Client: The target is a hotdog fold thioesterase from Rhodocyclales.

Target sequence: MSEHPERAIVRRAIDEQLTALPVMTNPLAILLNMRILAARDAWVRIGYTPPECLTQGNQVVQGGIISAMLDFGMIFAAFSKVPADATLATVSQTTNYFRAASMGELTVEAELEKVGRRLINARASLFGPDNVLLASASAPIAVIPLPRA

Starting minibinder: MSREEEIARLEVRLRQLRFLYRVLQKNMPRTRRDYQKEAKDAEDPKQRAKILRQGRDAMRLYREKLEEFRREIREVEERLRELS

Co-folded model of the target and the binder:
Amino acid sequence: MSEHPERAIVRRAIDEQLTALPVMTNPLAILLNMRILAARDAWVRIGYTPPECLTQGNQVVQGGIISAMLDFGMIFAAFSKVPADATLATVSQTTNYFRAASMGELTVEAELEKVGRRLINARASLFGPDNVLLASASAPIAVIPLPRA
Amino acid sequence: MSREEEIARLEVRLRQLRFLYRVLQKNMPRTRRDYQKEAKDAEDPKQRAKILRQGRDAMRLYREKLEEFRREIREVEERLRELS
């Protein structure tokens, strides 16, 4: 009956108005240096500094990693609105790549477009320095009840 | 699983844990600097104090996770010694 750890982190960031809150719930979040920079109900801003091992070997972040950063943003925005006894699963994701994402500080902003009982529609944008738009994504996210412990 | 297979799995696990430990050590001062910069840029003393408190809380979370990794590393090292 415990709350999903990612929901707990997002709710804490919102309720306490935290900035630069590190996300350490899984190895990929650690590797990406994932931090919640700001959060509100149905919205988050996430910072990342991807390491070179997640690039194509030329300081450009791999497209699959870009998709993962966007997915994290949409999932975290969704966790702001789901009950404590649920988890989330991304059903599918469409990602558009506009510009190369060079290593350095990268930011995702994600928001919910629709919050249903069993399905949430979200979108996210990835920004580089000076708020240059690098990529975007949208996804339907399934709300799945957690099994009783 | 054979003894040799278990040793191989544990050695891979140990390398993974040590790698993540170093990544977290590198990220901790980056996050500290982010909070320090945010606090320096804040004009309101109450908001500045809040940001500095948030920074201390974040550093505690890093230290707790680093200790968790240390414990896991010690457990794997002991298991490997037992199997050697």
């Amino acid at each position: 009956m415990s709350e999903h750890p990612e929901r707990a982190i997002v709710r804490r960031a919102i309720d306490e108005q935290l900035t630069a809150l590190p996300v350490m719930t899984n190895p990929l979040a650690i590797l990406l240096n994932m931090r919640i920079l700001a959060a509100r109900d149905a919205w988050v801003r996430i910072g990342y500094t991807p390491p070179e091992c997640l690039t194509q070997g030329n300081q450009v972040v791999q497209g699959g990693i870009i998709s993962a950063m966007l997915d994290f943003g949409m999932i975290f925005a969704a966790f702001s609105k789901v009950p404590a006894d649920a988890t989330l699963a991304t059903v599918s994701q469409t990602t558009n790549y506009f510009r190369a994402a060079s290593m350095g500080e990268l930011t995702v902003e994600a928001e919910l477009e629709k919050v249903g009982r069993r399905l949430i529609n979200a979108r996210a944008s990835l920004f580089g320095p000076d708020n240059v738009l690098l990529a975007s994504a949208s996804a339907p996210i399934a709300v799945i009840p957690l099994p009783r412990a | 699983m054979s003894r040799e297979e278990e040793i191989a799995r544990l050695e891979v696990r140990l390398r993974q844990l040590r790698f993540l430990y170093r990544v977290l050590q590198k990220n901790m001062p980056r996050t500290r600097r982010d909070y320090q910069k945010e606090a320096k840029d804040a004009e309101d003393p109450k908001q500045r104090a809040k940001i500095l408190r948030q920074g201390r809380d974040a550093m505690r979370l890093y230290r707790e996770k680093l200790e968790e990794f240390r414990r896991e590393i010690r457990e794997v090292e002991e298991r490997l010694r037992e199997l050697s």

Consultant: All the structures and binding effects I describe are computed predictions, not laboratory measurements.

Client: In the binder, L20 on helix 1 rests on target P27, while Q54 on helix 2 touches target L18 and hydrogen-bonds to target T19 and the Q17 backbone. Do L20F and Q54M damage the interface?

Consultant: Yes, predicted binding suffers greatly. F20 reaches target I30 as well, but M54 merely leans on target T19. Losing the hydrogen bonds may be costly, though either replacement could be responsible.

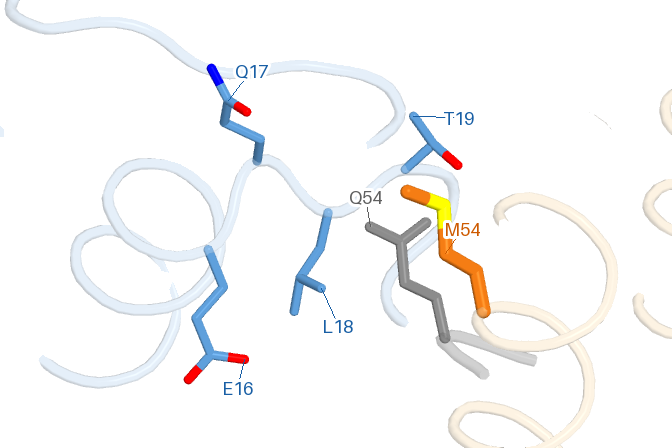
Q54M near target Q17, L18 and T19, with the old side chain gray, the new one orange and target residues blue. The close-ups each come from a single predicted structure, whose polar contacts are dashed; a bond that most other predictions lack is treated as absent in the text.

Client: On helix 2, A58 meets target P22 and F69 meets target I30. With A58D and F69V, is the binder stronger or weaker than the parent sequence?

Consultant: Much weaker, by prediction. D58 forms a salt bridge with target R35, but V69 loses steady contact and the binder shifts. The bridge apparently cannot replace two nonpolar contacts.

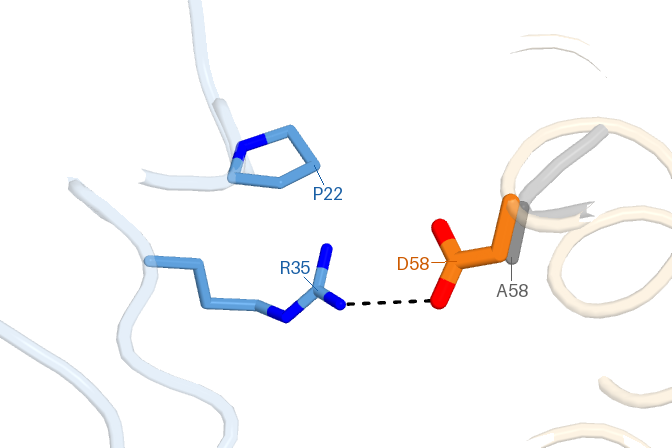
A58D near target P22 and R35, with the old binder overlaid on the new pose.

Client: Y62 lies against target P22 and M24. Is Y62M, with F69S at the I30 contact, predicted to bind better?

Consultant: No, far worse. No reliable binding arrangement emerges, so I can only infer that at least one aromatic ring helps seat the binder.

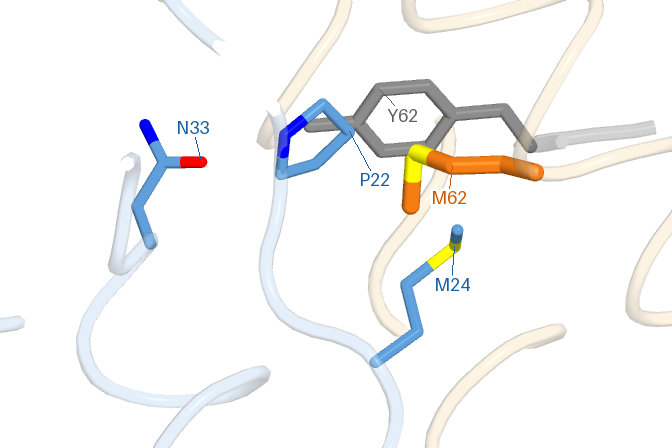
Y62M beside target P22, M24 and N33.

Client: R30 hydrogen-bonds to target T49, and Q54 to target Q17 and T19. Up, down or flat after R30K and Q54R?

Consultant: Predicted binding goes down. K30 only grazes target N33 and T49, and R54 keeps just the Q17 backbone bond. Both polar sites are thinned, which may explain it.

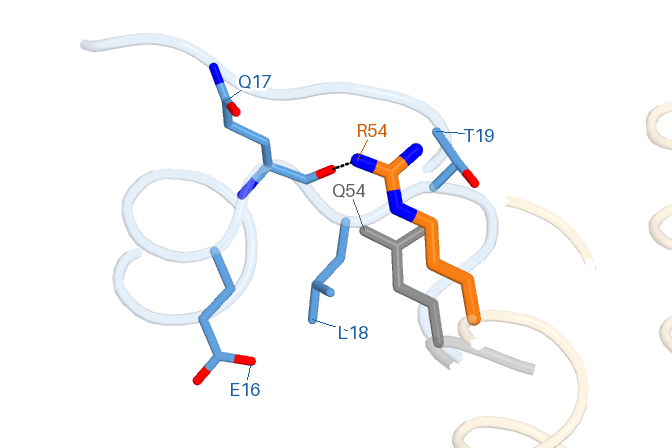
Q54R beside target Q17, L18 and T19.

Client: T31 only brushes target A20, N33 and R35, as D57 does target R12. Are T31N and D57V expected to enhance or reduce affinity?

Consultant: Expected to enhance it, so both enter the parent sequence. N31 hydrogen-bonds to the target's A20 backbone, V57 nestles against target L18, and binder L61 gains target L21. These gains plausibly outweigh the lost salt bridge between binder D34 and target R35.

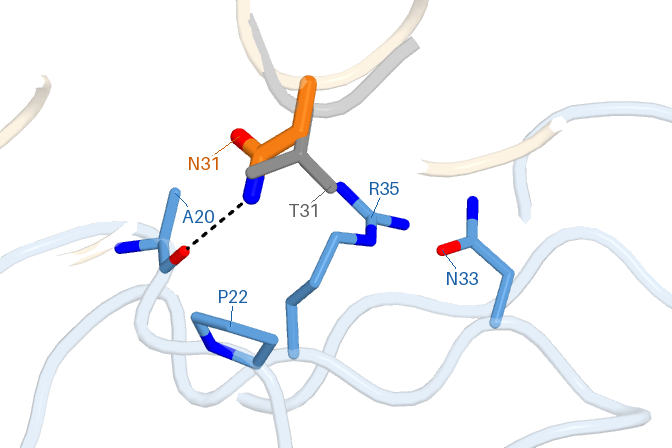
T31N among target A20, P22, N33 and R35.

Client: L61 sits on target L21 and P22, and K65 on target M24. Do L61F and K65P harm the interface?

Consultant: Yes, binding likely suffers. F61 adds target R12 and P65 retains M24, but binder A58 leaves target P22. Proline lacks the backbone NH a helix needs, so it may unsettle helix 2.

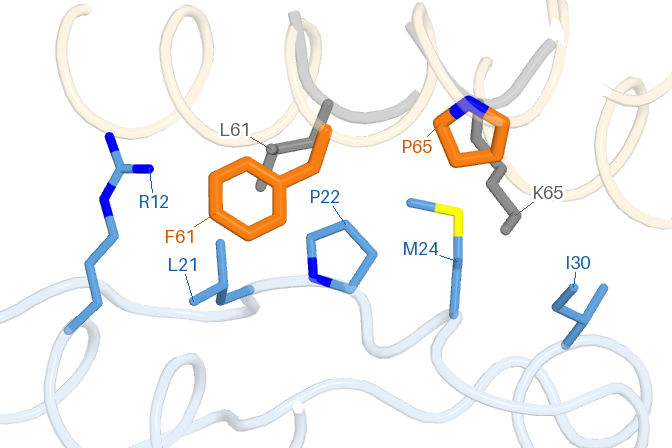
L61F and K65P with target R12, L21, P22, M24 and I30.

Client: Y35 touches target T19 and A20 and hydrogen-bonds to their backbone. Does Y35F, with L61D at the L21 and P22 contact, make a stronger or weaker binder?

Consultant: A stronger one in the predictions, and both carry forward. F35 keeps only the packing on target A20, while D61 forms a salt bridge with target R12. That charge pairing may repay the lost contacts, though this step cannot separate the replacements.

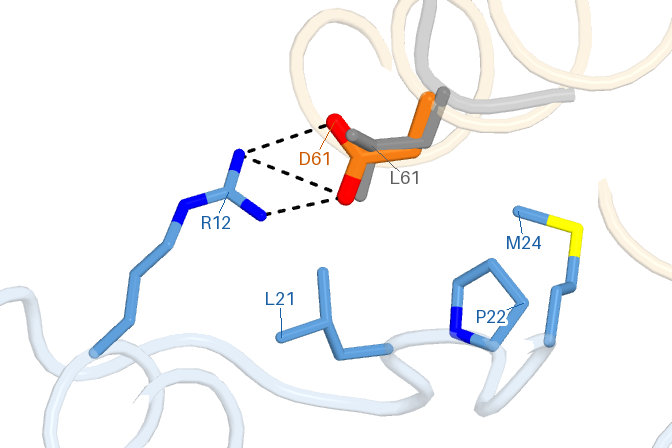
L61D near target R12, L21, P22 and M24.

Client: L20 now contacts target P27 and I30, while K50 skims target Q17. Is the L20A, K50Q variant predicted to be better?

Consultant: No, predicted worse. A20 of the binder hardly reaches target I30, and Q50 has no lasting contact. Alanine is probably too small to cover this hydrophobic patch.

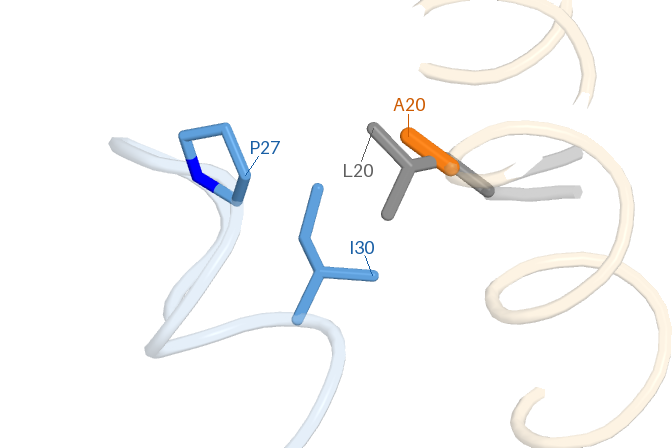
L20A beside target P27 and I30.

Client: N27 hydrogen-bonds to target N33 and the I30 backbone, and F69 also touches I30. Where does binding go after N27G and F69S?

Consultant: Sharply down, as modelled. G27 scarcely meets target I30, S69 loses it, and binder F19 leaves target L31. Removing both polar and hydrophobic grips around I30 probably loosens the fit.

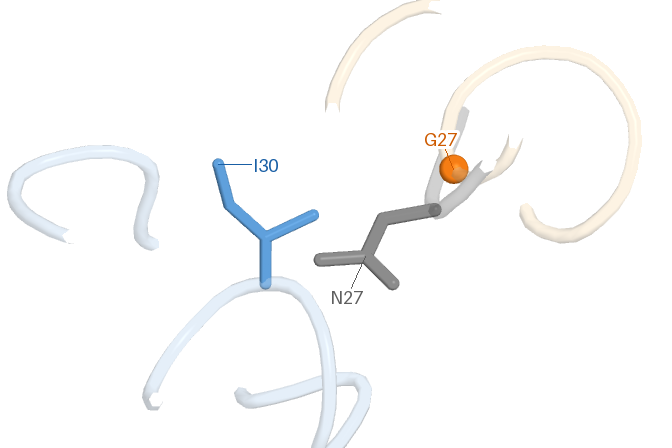
N27G near target I30, with the old binder overlaid on the new pose.

Client: L24 covers target M24 and I30, and Y62 covers target P22 and M24. Should L24A with Y62H raise or lower affinity?

Consultant: It is expected to lower it greatly. H62 keeps both neighbors, but A24 nearly loses its own, and binder K65 drops a hydrogen bond to the target's M24 backbone. I suspect too little hydrophobic cover remains there.

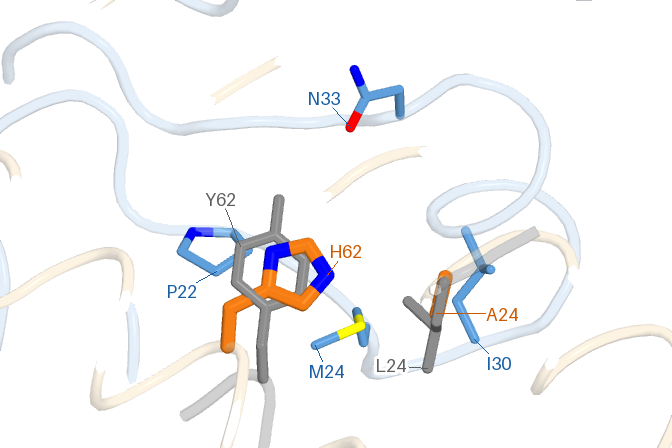
Y62H and L24A around target P22, M24, I30 and N33.

Client: L20 lies on target P27 and I30, and D61 pairs with target R12. Are L20H and D61E damaging?

Consultant: Yes, binding likely suffers badly. E61 preserves the salt bridge, whereas H20 keeps only target P27. A polar ring on that nonpolar patch is the likelier culprit, though the longer acid may contribute.

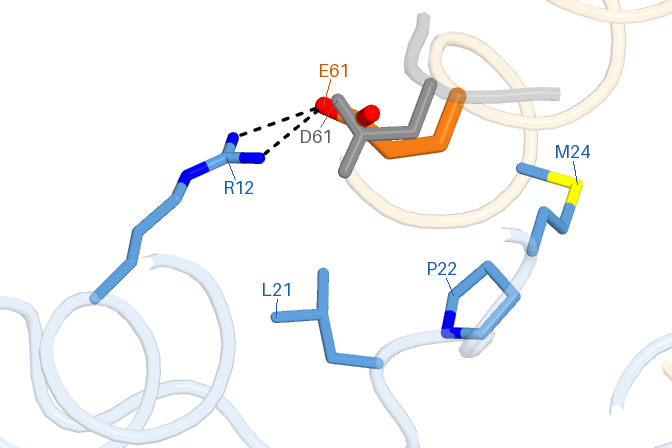
D61E near target R12, L21, P22 and M24.

Client: V23 fits against target I30 and L31. With V23W, and L20M at the P27 and I30 patch, is the binder stronger or weaker?

Consultant: Predicted to be far weaker. M20 retains both contacts, and W23 adds target P51 and a hydrogen bond to the target's L31 backbone. Binder N27 and N31 each lose a hydrogen bond, yet the contacts don't clearly explain so large a drop.

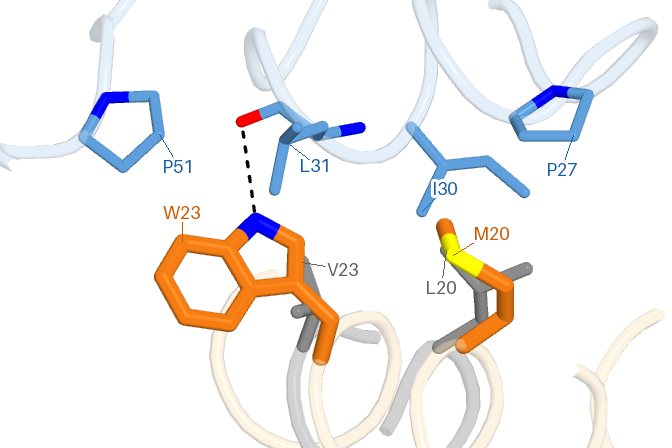
V23W and L20M with target P27, I30, L31 and P51.

Client: Q16 has no stable target contact, while Q54 touches target L18 and bonds to Q17 and T19. Is Q16F with Q54D predicted to bind better?

Consultant: Yes, predicted better, and both join the parent sequence. F16 settles on target P27. D54 keeps target L18 and hydrogen-bonds to T19, including its backbone, while binder K50 takes over the Q17 backbone bond. Added hydrophobic cover and a well-placed acceptor could both help.

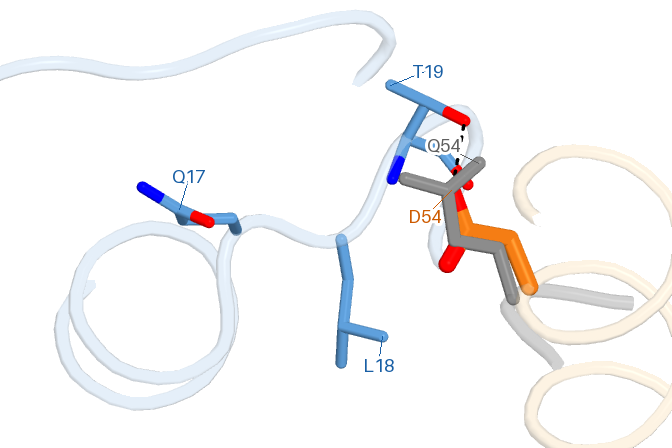
Q54D beside target Q17, L18 and T19.

Client: N27 touches target N33 and bonds to the I30 backbone, and Y62 rests on target P22 and M24. Up, down or flat after N27Q and Y62L?

Consultant: Down, in the predictions. Both new residues keep the same partners, so the contacts leave this unexplained. Side-chain length and shape may matter.

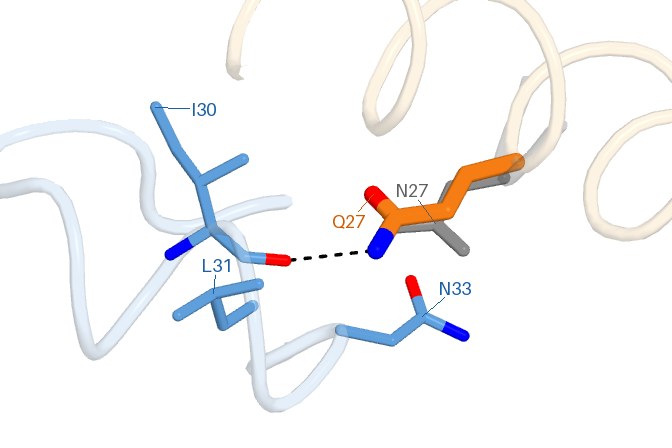
N27Q near target I30, L31 and N33.

Client: A58 touches target P22, and R60 sits near the like-charged target R12. Are A58D and R60A expected to enhance or reduce affinity?

Consultant: Expected to reduce it greatly. A60 makes no steady contact, removing that repulsion, but D58 lies against target P22. Both variants with D58 fare poorly, suggesting a charge is unwelcome here, though neither isolates it.

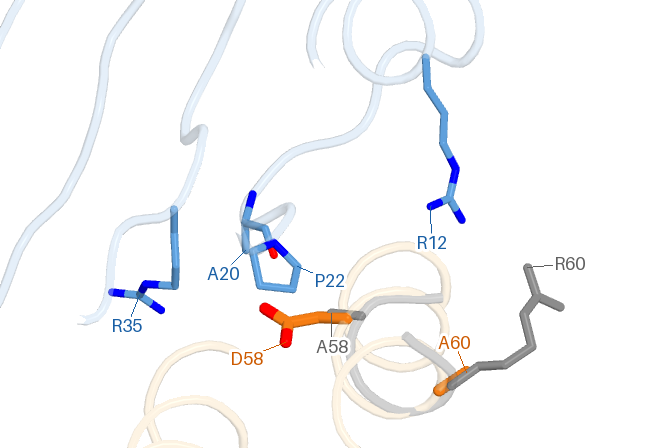
A58D and R60A with target R12, A20, P22 and R35.

Client: R30 hydrogen-bonds to target T49, and D54 to target T19. Do R30F and D54L hurt the interface?

Consultant: Yes, predicted binding falls steeply. F30 lies on target T49 and E105, L54 touches only target L18, and binder K50 loses its Q17 bond. Nonpolar contact seems a poor substitute for these hydrogen bonds.

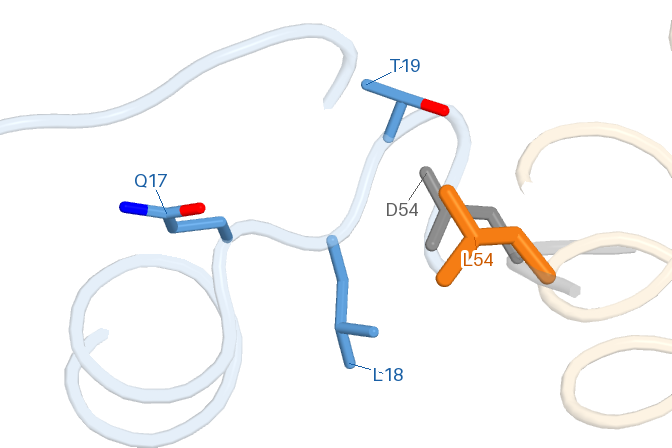
D54L, made with R30F, beside target Q17, L18 and T19.

Client: Suppose D54L, at that T19 site, comes with Y62V, at the P22 and M24 contact. Stronger or weaker?

Consultant: Much weaker, as computed. L54 touches target L18 and T19, and V62 keeps its partners, but binder K50 and K65 lose their bonds to the target backbone. Every variant lacking a hydrogen bond from position 54 to T19 fares worse, which suggests that bond matters.

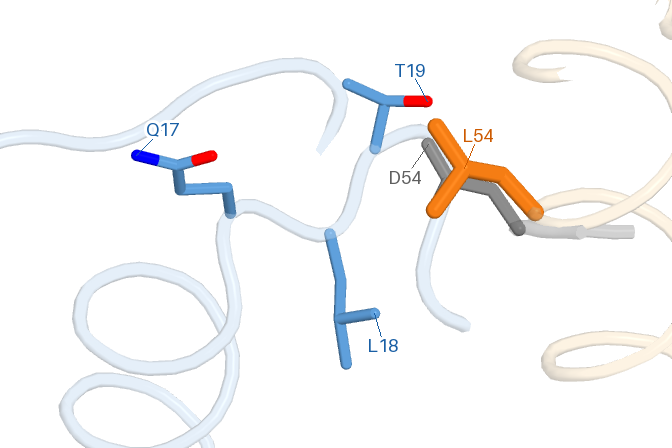
D54L, made with Y62V, beside target Q17, L18 and T19.

Client: Which design is best overall?

Consultant: The one carrying Q16F, T31N, Y35F, Q54D, D57V and L61D. It has a confidently modelled interface and is predicted to bind far better than the start.

Final sequence: MSREEEIARLEVRLRFLRFLYRVLQKNMPRNRRDFQKEAKDAEDPKQRAKILRDGRVAMRDYREKLEEFRREIREVEERLRELS

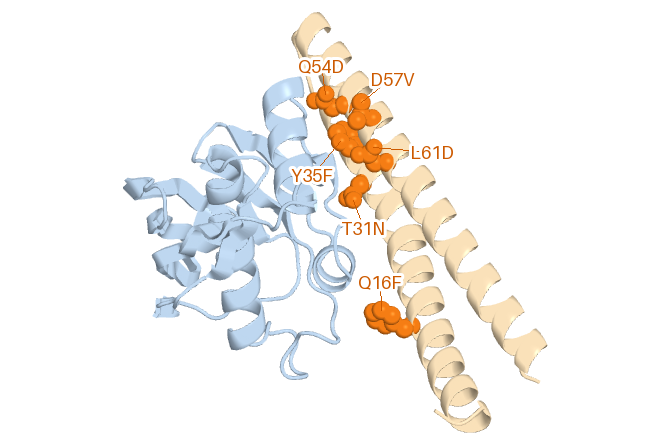
The final complex, with the target pale blue, the binder pale orange and side chains that differ from the start as orange spheres.

Client: What does this target want from a binder?

Consultant: The predictions favor hydrophobic cover over target P22, M24, P27, I30 and L31, supplied by binder F16, F19, L20, V23, L24, a small A58, and aromatic Y62 and F69. Binder F35 and V57 add nonpolar contact with target A20 and L18.

They also favor specific polar partners: binder D54 for target T19, D61 for target R12, N27 for the target's I30 backbone, N31 for target N33, and R30 for target T49. Binder K50 and K65 bond to the target backbone at Q17 and M24.

They disfavor shrinking 24, 62 or 69, swapping the leucine at 20, tryptophan at 23, aspartate at 58, proline at 65, and nonpolar residues at 54. Since all replacements come in pairs, each single-position preference remains an inference.